# Fitting an antibody Fv to a bacterial DUF4258 domain

How does a binder cover a surface where greasy and charged side chains lie side by side? Nonpolar groups benefit from burial, while charged groups pay for it unless a polar partner replaces the water they lose. The site on our target, a bacterial DUF4258 domain-containing protein, poses this problem: it is made largely of strands that mix isoleucines and aromatic rings with arginines, lysine and glutamates.

Target sequence: MTIHAEEEMDDDGLTIFDIERCVLTGEIIERNKDTVTAEWKYTIEGNTVIGEKIGIIGKISVTRKLVIITVYKI

Starting design: VH: QVQLVQSGAEVAKPGTSVKLSCKASGYDFSSSFVQWVKQRPGQGLEWIGTILPLFELLGYAQKFQGKATLTADKSSKTVYMHLSSLASEDSAVYYCAREEFLDDDGFDYWGQGTSVTVSS VL: DIVMTQSHLSMSTSLGDPVSITCKASQDVGYDFAWYQQKPGQSPRRLIYSAPPGSIGVPDRFTGSGAGTDFTFTISSVQAEDLAVYYCQQILNAPLTFGGGTKLEIK

Folding the sequences together gives this model.
């Protein structure tokens, strides 16, 4: 799995492994177009490695990477 | 040429389950969404859910949470939909359809549909 | 959920006449919108109005218009092969809802 994450991950004490787990355990609950870039953004909610519920907002790049924009706790 | 070929018709008893397949060819399977749509006899189209095989990203309409489960097998380029606890309202034709993740214009290729009949 | 409403369940027309099918979204979907044609016993087919030459057969007589909440699909001169059910769909937000469909019939 190819994931590219931004700074926001460190604010919550989350690691890339928590994001990967969220994607593997989660669901797309919403999709929207970004008002500036017109790119599709996906909100995915799932669980961290230790089972905490989190959400991420990400986009899929033309190079087929999941780019993490925002992470939040539920 | 893009193709989505679906499994054959199913006849099932209430309370059982069925697993439908949708085999893709002619495009990069892992990088496009596969959408699932239900159509009961004489009725309209109803969106069930979506899967992106690249990351196994899943999404379901709330009505189908717990009813439908989507999986993908990248090696066979096949998406599956498992329908559980079958009831008469599950009798329908089920379509798979492709949506490119960069496409703004809807579901561009559709499978031929799989008829599911639930009868006692 | 975004509700897509096609106010006419069916429309009767004569060969060669124009017809317009409308669809209303319960909230602004911008241009994230599609039309599908479903002939009896067939899978739905996406209608692409600005497809390049050699694309699958959206005849010149088919046009789509609208943005936001009000959308119209128009056939300028109805042909026998146009008899189908037409569905609109919003593709902006999950669940990706369809309209109820409009059946085009010949009188």

All structures and binding outcomes here come from computation, and none has been measured. Numbering is sequential along each chain. Binder residues are marked VH or VL, and unmarked residues belong to the target.

At the start, CDR-H2 lies against Ile28, Ile44, Ile60 and Leu66. Acidic binder residues pair with Arg31, Lys33 and Arg64, and VL covers Trp40.

## 1. VH Leu54 to Thr and VH Glu99 to Ile

With these edits, predicted binding is about the same. In CDR-H2, VH Leu54 rests against Arg64, whereas the threonine just grazes Ile28. In CDR-H3, VH Glu99 forms a salt bridge with Arg31, whereas the isoleucine lies against Arg64. The mutant binds in a different pose, so it says little about the value of that bridge in the original one. Neither edit is kept.

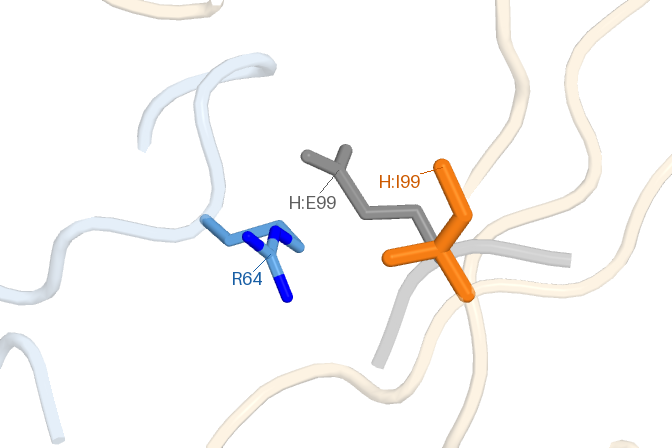
VH Glu99 to Ile near Arg64, with the old binder laid onto the new pose; close-ups show the old side chain in gray, the new in orange and target residues in blue. Each close-up shows one of several predicted models, with close polar atoms joined by dashes; the text follows the consensus of the predictions, so the two can differ.

## 2. VH Glu99 to Trp

Tryptophan at this position makes predicted binding weaker. The glutamate that pairs with Arg31 is gone, and the mutant cannot be placed reliably on the target. Since the previous mutant loses the same charge without a penalty, the bulk of the indole may be part of the trouble. The starting design remains the best design so far.

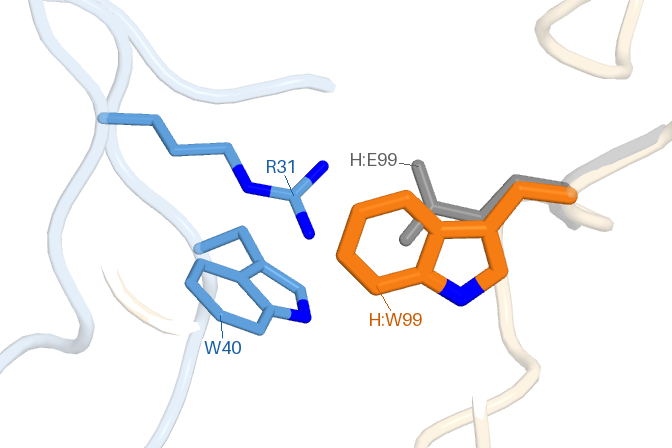
VH Glu99 to Trp near Arg31 and Trp40, with the mutant laid onto the earlier design's pose.

## 3. VH Leu57 to Tyr and VH Phe101 to Tyr

Computed binding goes down sharply with these tyrosines. VH Leu57 in CDR-H2 sits against Ile28 and Ile44, and VH Phe101 in CDR-H3 against Ile60. The mutant has no dependable pose. Each edit adds a hydroxyl where the partners are nonpolar, a plausible cost, but their effects cannot be separated. Both are dropped.

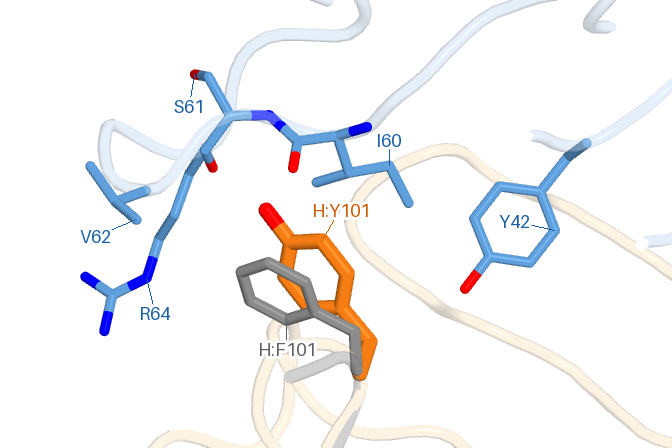
VH Phe101 to Tyr near Tyr42, Ile60 and Val62, with the mutant laid onto the earlier design's pose.

## 4. VH Leu54 to Phe and VH Phe55 to His

Predicted binding is far weaker after these neighboring CDR-H2 edits. Beforehand, VH Leu54 touches Arg64, and VH Phe55 nestles among Ile60, Lys65 and Leu66. Afterward, the complex is too uncertain to read. The new phenylalanine may crowd its site, or histidine may be too polar for a largely hydrocarbon setting. Neither edit goes forward.

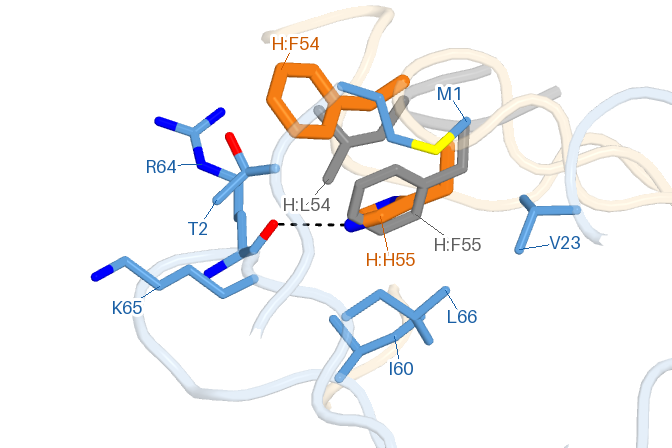
VH Leu54 to Phe and VH Phe55 to His, with target residues including Ile60, Arg64, Lys65 and Leu66.

## 5. VH Phe55 to Asp

This single edit sends computed binding down steeply and is discarded. The ring that meets Ile60, Lys65 and Leu66 is removed, and no trustworthy pose emerges. One might expect aspartate to pair with Lys65, but a short carboxylate covers little nonpolar surface and is costly to strip of water. Together with the histidine mutant, this suggests that the position needs a hydrophobic side chain.

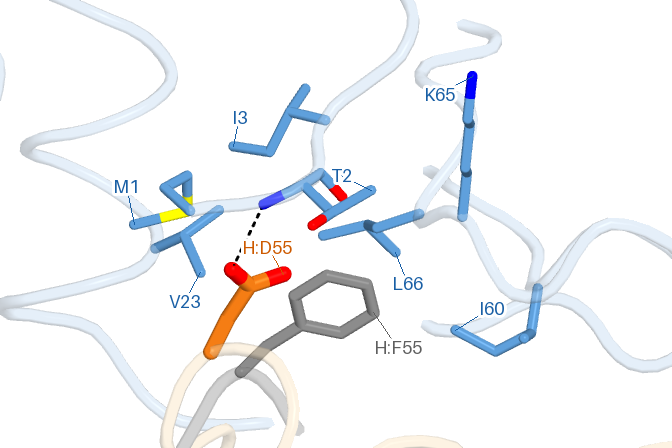
VH Phe55 to Asp, with target residues including Val23, Ile60, Lys65 and Leu66.

## 6. VL Pro53 to Asn and VL Leu92 to Gln

Computed binding goes up with this pair, and the mutant becomes the best design so far. VL position 53, in CDR-L2, has no lasting target contact as either residue. In CDR-L3, VL Leu92 leans on Trp40, while the glutamine only brushes Arg31, Asn32 and Trp40.

Elsewhere, VH Phe33 gains contact with Ile28 and VH Asp105 forms a salt bridge with Lys33, although VL Asn93 loses its hydrogen bond to Asn32. Glutamine may suit these polar surroundings and let the interface resettle, but neither edit can be credited alone.

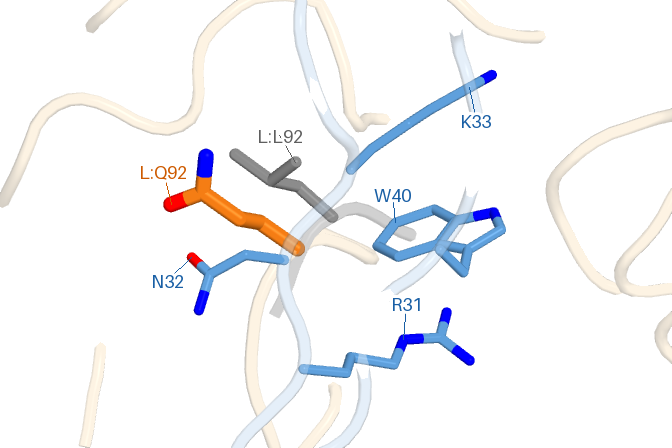
VL Leu92 to Gln beside Arg31, Asn32, Lys33 and Trp40.

## 7. VH Leu58 to Pro

Proline here gives stronger predicted binding and is carried forward. Both the old and the new CDR-H2 residue make a main-chain hydrogen bond with the backbone of Ile28. Proline lacks an amide hydrogen, but its carbonyl can still accept such a bond.

The differences appear among the neighbors. VH Phe55 moves from Ile60 and Lys65 to Ile3 and Val23, VH Leu57 picks up Gly26, and VH Leu54 leaves Arg64. Because proline restricts backbone rotation, it may hold the loop in a shape that fits this patch.

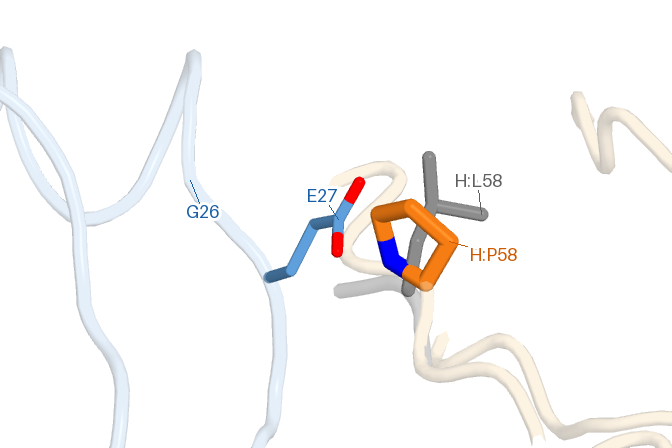
VH Leu58 to Pro beside Gly26 and Glu27.

## 8. VL Gly30 to Leu and VL Ala94 to Leu

With these leucines, computed binding goes up, and both join the best design so far. In CDR-L1, VL Gly30 has no persistent contact, and its replacement just reaches Thr35. In CDR-L3, the backbone hydrogen bond from VL Ala94 to Glu30 gives way to a leucine lying across Ile28, Ile29 and Glu30.

VH Leu54 also regains Arg64, while VH Phe55 leaves Ile3 and VL Asp32 loses its packing against Lys33 but keeps the salt bridge. Added burial along the target strand is a reasonable explanation, though the edits are not tested separately.

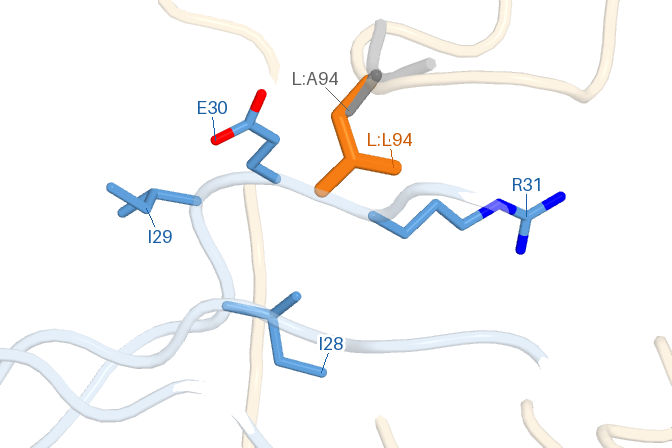
VL Ala94 to Leu beside Ile28, Ile29, Glu30 and Arg31.

## 9. VH Ser31 to Asp and VH Phe101 to Leu

These edits leave computed binding essentially unchanged and are not kept. VH Ser31 in CDR-H1 by now only skims Arg64, and the aspartate presses against it in a salt bridge. However, VH Asp28 loses its own bridge to Arg64, so the change may amount to swapping partners. Leucine at VH position 101 preserves the contact with Ile60, suggesting that a ring is not essential there. VH Phe33 loses Ile28, and VH Leu57 loses Val23.

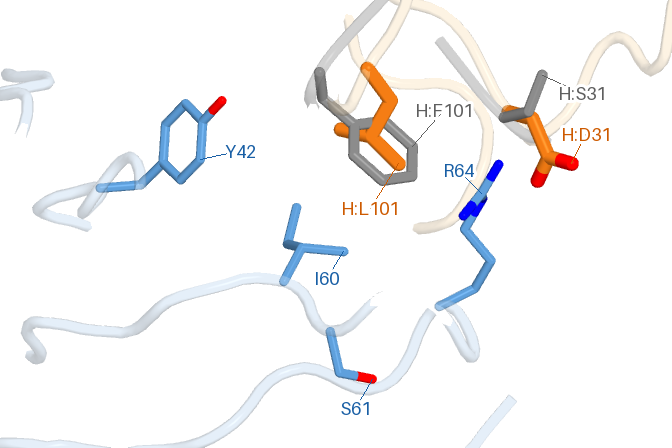
VH Ser31 to Asp and VH Phe101 to Leu, with Tyr42, Ile60, Ser61 and Arg64.

## 10. VL Asp32 to Gln and VL Asn93 to His

Predicted binding holds level for this mutant. In CDR-L1, glutamine gives up the salt bridge from VL Asp32 to Lys33, but lies against that lysine and still covers Trp40. In CDR-L3, histidine retains the hydrogen bond from VL Asn93 to the Arg31 backbone and adds contact with Glu30.

VH Asp104 gains a hydrogen bond to Trp40, VL Leu30 settles onto Thr35, and VL Gln92 onto Asn32. These additions may offset the lost charge pair. The best design so far is unchanged.

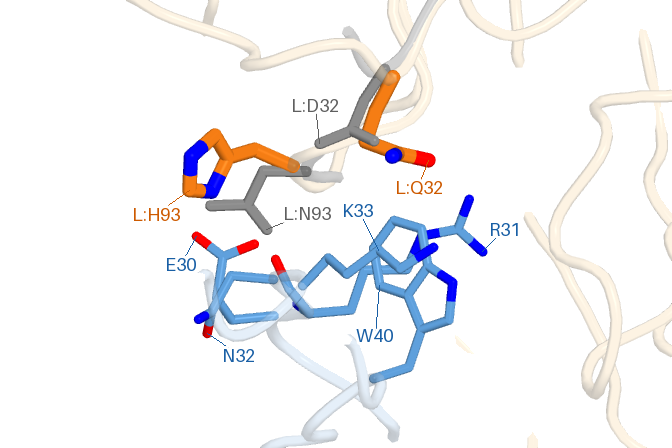
VL Asp32 to Gln and VL Asn93 to His, with Glu30, Arg31, Asn32, Lys33 and Trp40.

## 11. VH Phe33 to Tyr and VL Ile91 to Val

Computed binding goes down with these edits, and both are set aside. VH Phe33 in CDR-H1 contacts Ile28 and Tyr42, whereas the tyrosine lies against Arg31 and Tyr42 and hydrogen bonds to them. In CDR-L3, valine keeps the backbone hydrogen bond that VL Ile91 makes to Arg31. VH Leu52 gains Ile28, VH Phe55 trades Val23 for Ile60, and VL Leu94 loses Ile29.

The new hydrogen bonds may not repay the cost of desolvating a hydroxyl and disturbing the packing, although the smaller valine could also contribute.

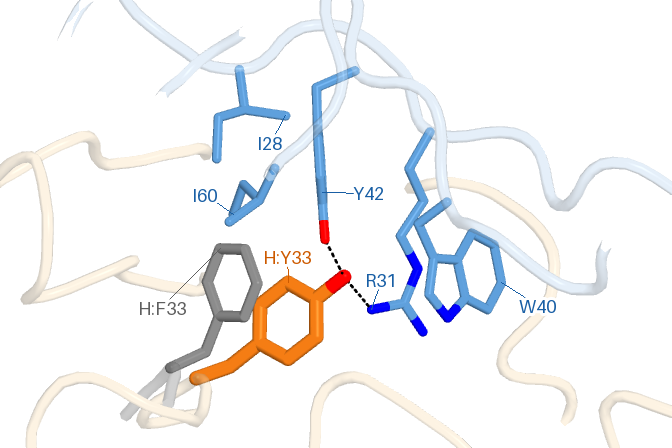
VH Phe33 to Tyr among Ile28, Arg31, Trp40, Tyr42 and Ile60.

## 12. VH Asp103 to Glu and VL Tyr31 to Glu

The glutamates make no clear difference to predicted binding. Neither position, in CDR-H3 and CDR-L1 respectively, holds a consistent target contact before or after, though VH Ser31 gains a hydrogen bond to Arg64. Extra negative charge without a partner seems to offer little, and the edits are not retained.

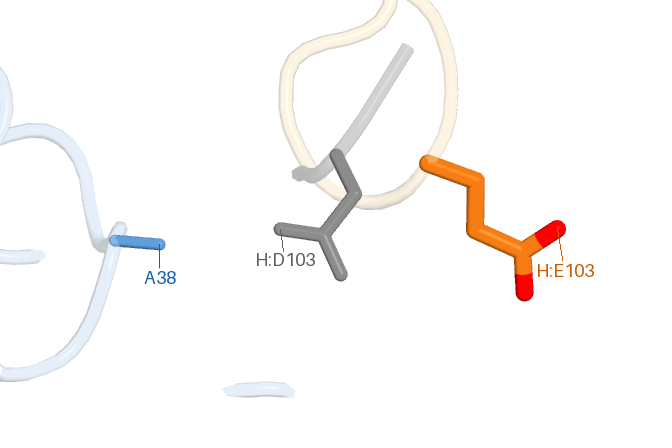
VH Asp103 to Glu near Ala38.

## 13. VH Asp104 to Pro and VL Pro52 to Ser

After this pair of edits, computed binding stays about where it was. VH Asp104 in CDR-H3, paired with Lys33 at the start, has no stable contact in the best design so far. Proline there rests on Arg31 and Trp40. VL position 52 in CDR-L2 has no regular partner either way.

The VH Phe101 backbone gains a hydrogen bond to Tyr42, VL Ile91 meets Trp40 and VL Asn93 meets Glu30, while VH Phe33 loses Ile28. The contacts do not explain the lack of improvement. Neither edit is adopted.

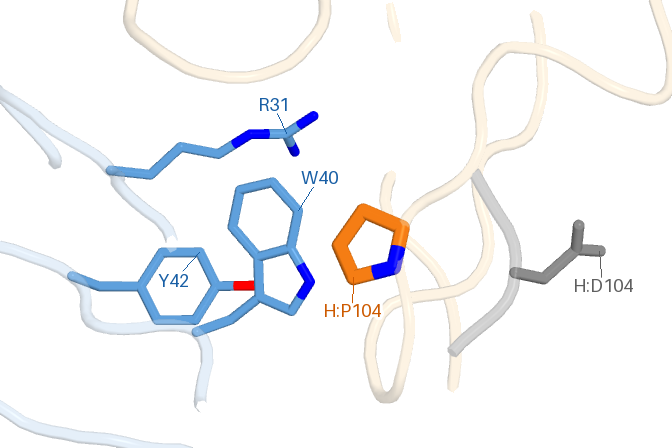
VH Asp104 to Pro near Arg31, Trp40 and Tyr42, with the old binder laid onto the new pose.

## 14. VH Leu57 to Phe

Predicted binding is weaker with phenylalanine, so the leucine stays. VH Leu57 fits against Val23, Gly26, Glu27, Ile28 and Ile44. The ring keeps the aliphatic partners but loses Gly26 and Glu27, and VH Phe55 shifts from Val23 back to Ile60 and Lys65. Both side chains are hydrophobic, so shape is the likely issue. A poor fit for flat rings would also agree with the tyrosine in mutant 3.

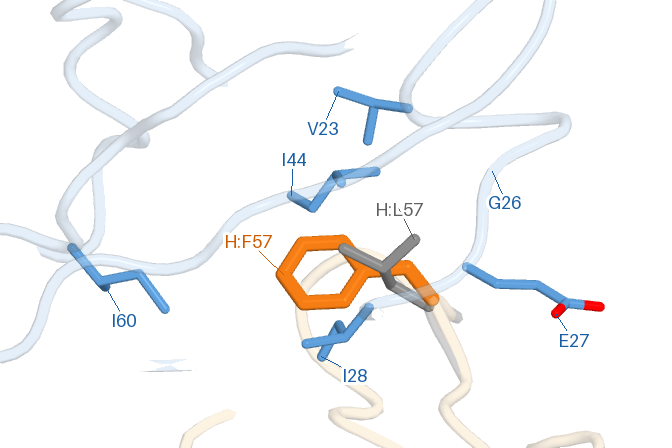
VH Leu57 to Phe among Val23, Gly26, Glu27, Ile28, Ile44 and Ile60.

## 15. VH Ser31 to Asp and VL Asn93 to His

Combining these edits yields similar predicted binding. Aspartate turns a glancing contact with Arg64 into a salt bridge. Histidine keeps the bond to the Arg31 backbone, lies against Glu30, and hydrogen bonds to Glu30 and Asn32. VL Leu94 adds a backbone hydrogen bond to Glu30 and contact with Arg31. The new polar interactions may do little more than replace those with water. The mutant is not carried forward.

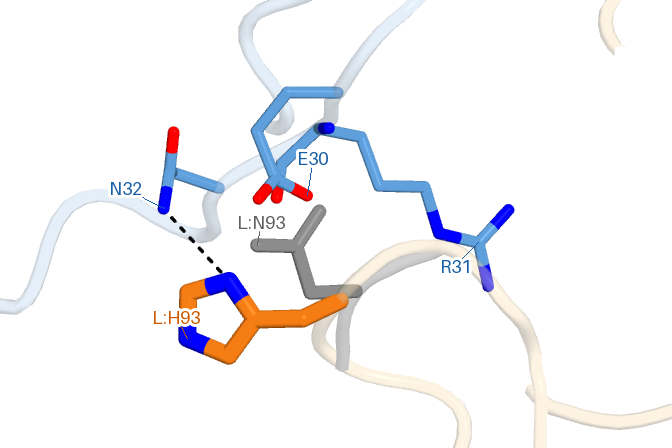
VL Asn93 to His beside Glu30, Arg31 and Asn32.

## 16. VH Ser31 to Asp and VH Asp103 to Glu

Computed binding scarcely moves with this combination. The aspartate again bridges to Arg64, which the serine only skims. The longer glutamate just reaches Trp40, where VH Asp103 has no settled contact, and VH Leu57 loses Val23. In none of its pairings does an acid at VH position 31 bring a net predicted gain. Both edits are left out.

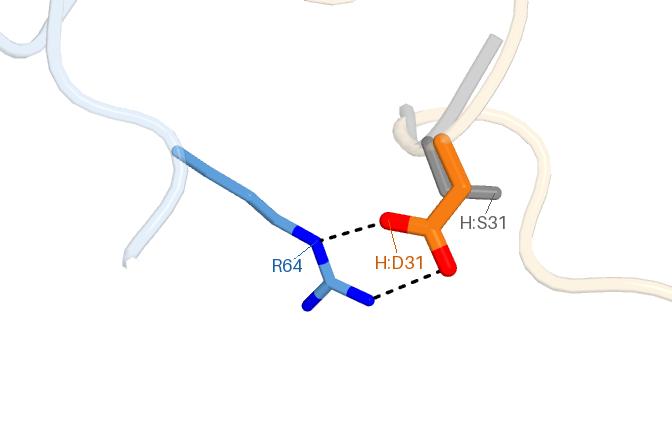
VH Ser31 to Asp beside Arg64.

## What this target wants from a binder

The overall best design is mutant 8, whose predicted binding is far stronger than that of the start and whose interface is modelled with confidence. It carries VH Leu58 to Pro, VL Gly30 to Leu, VL Pro53 to Asn, VL Leu92 to Gln and VL Ala94 to Leu.

Final design: VH: QVQLVQSGAEVAKPGTSVKLSCKASGYDFSSSFVQWVKQRPGQGLEWIGTILPLFELPGYAQKFQGKATLTADKSSKTVYMHLSSLASEDSAVYYCAREEFLDDDGFDYWGQGTSVTVSS VL: DIVMTQSHLSMSTSLGDPVSITCKASQDVLYDFAWYQQKPGQSPRRLIYSAPNGSIGVPDRFTGSGAGTDFTFTISSVQAEDLAVYYCQQIQNLPLTFGGGTKLEIK

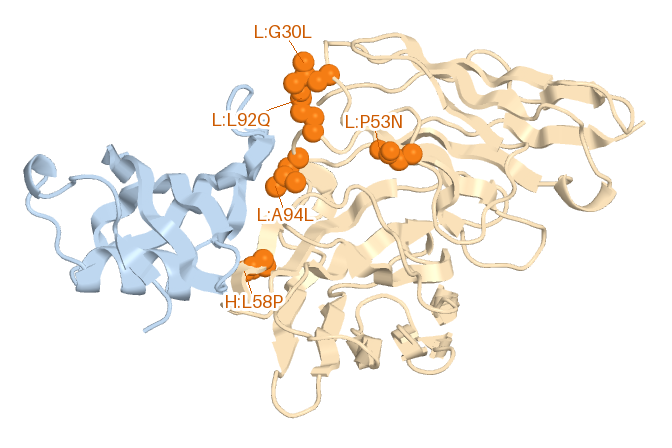
The whole final complex, with the target in pale blue, the binder in pale orange and side chains that differ from the start as orange spheres.

The predictions favor a well-shaped hydrophobic CDR-H2. This means phenylalanine at VH 55 against Thr2, Val23 and Leu66, and branched leucine at VH 57 against Val23, Ile28 and Ile44. Proline at VH 58 keeps the backbone bond to Ile28 and is the only retained edit tested alone. Nonpolar coverage continues with VH Phe33 on Ile28 and Tyr42, VH Phe101 on Ile60, where leucine appears tolerable, and VL Leu94 along Ile28 to Glu30. Polar glutamine is accommodated at VL 92.

The favored design meets the target's positive charges with acids: VH Asp28 at Arg64, VH Glu99 at Arg31, and VH Asp105 and VL Asp32 at Lys33. VL Ile91 and VL Asn93 also hydrogen bond to Arg31. Some of these charge pairs appear replaceable, and mutants that add further acids or hydrogen bonds to this design bring no computed gain.

The predictions disfavor polar or charged residues at VH 55, aromatic rings at VH 57 and tryptophan at VH 99. Less certainly, since the evidence comes from paired edits, they also disfavor adding hydroxyls to the rings at VH 33 and VH 101.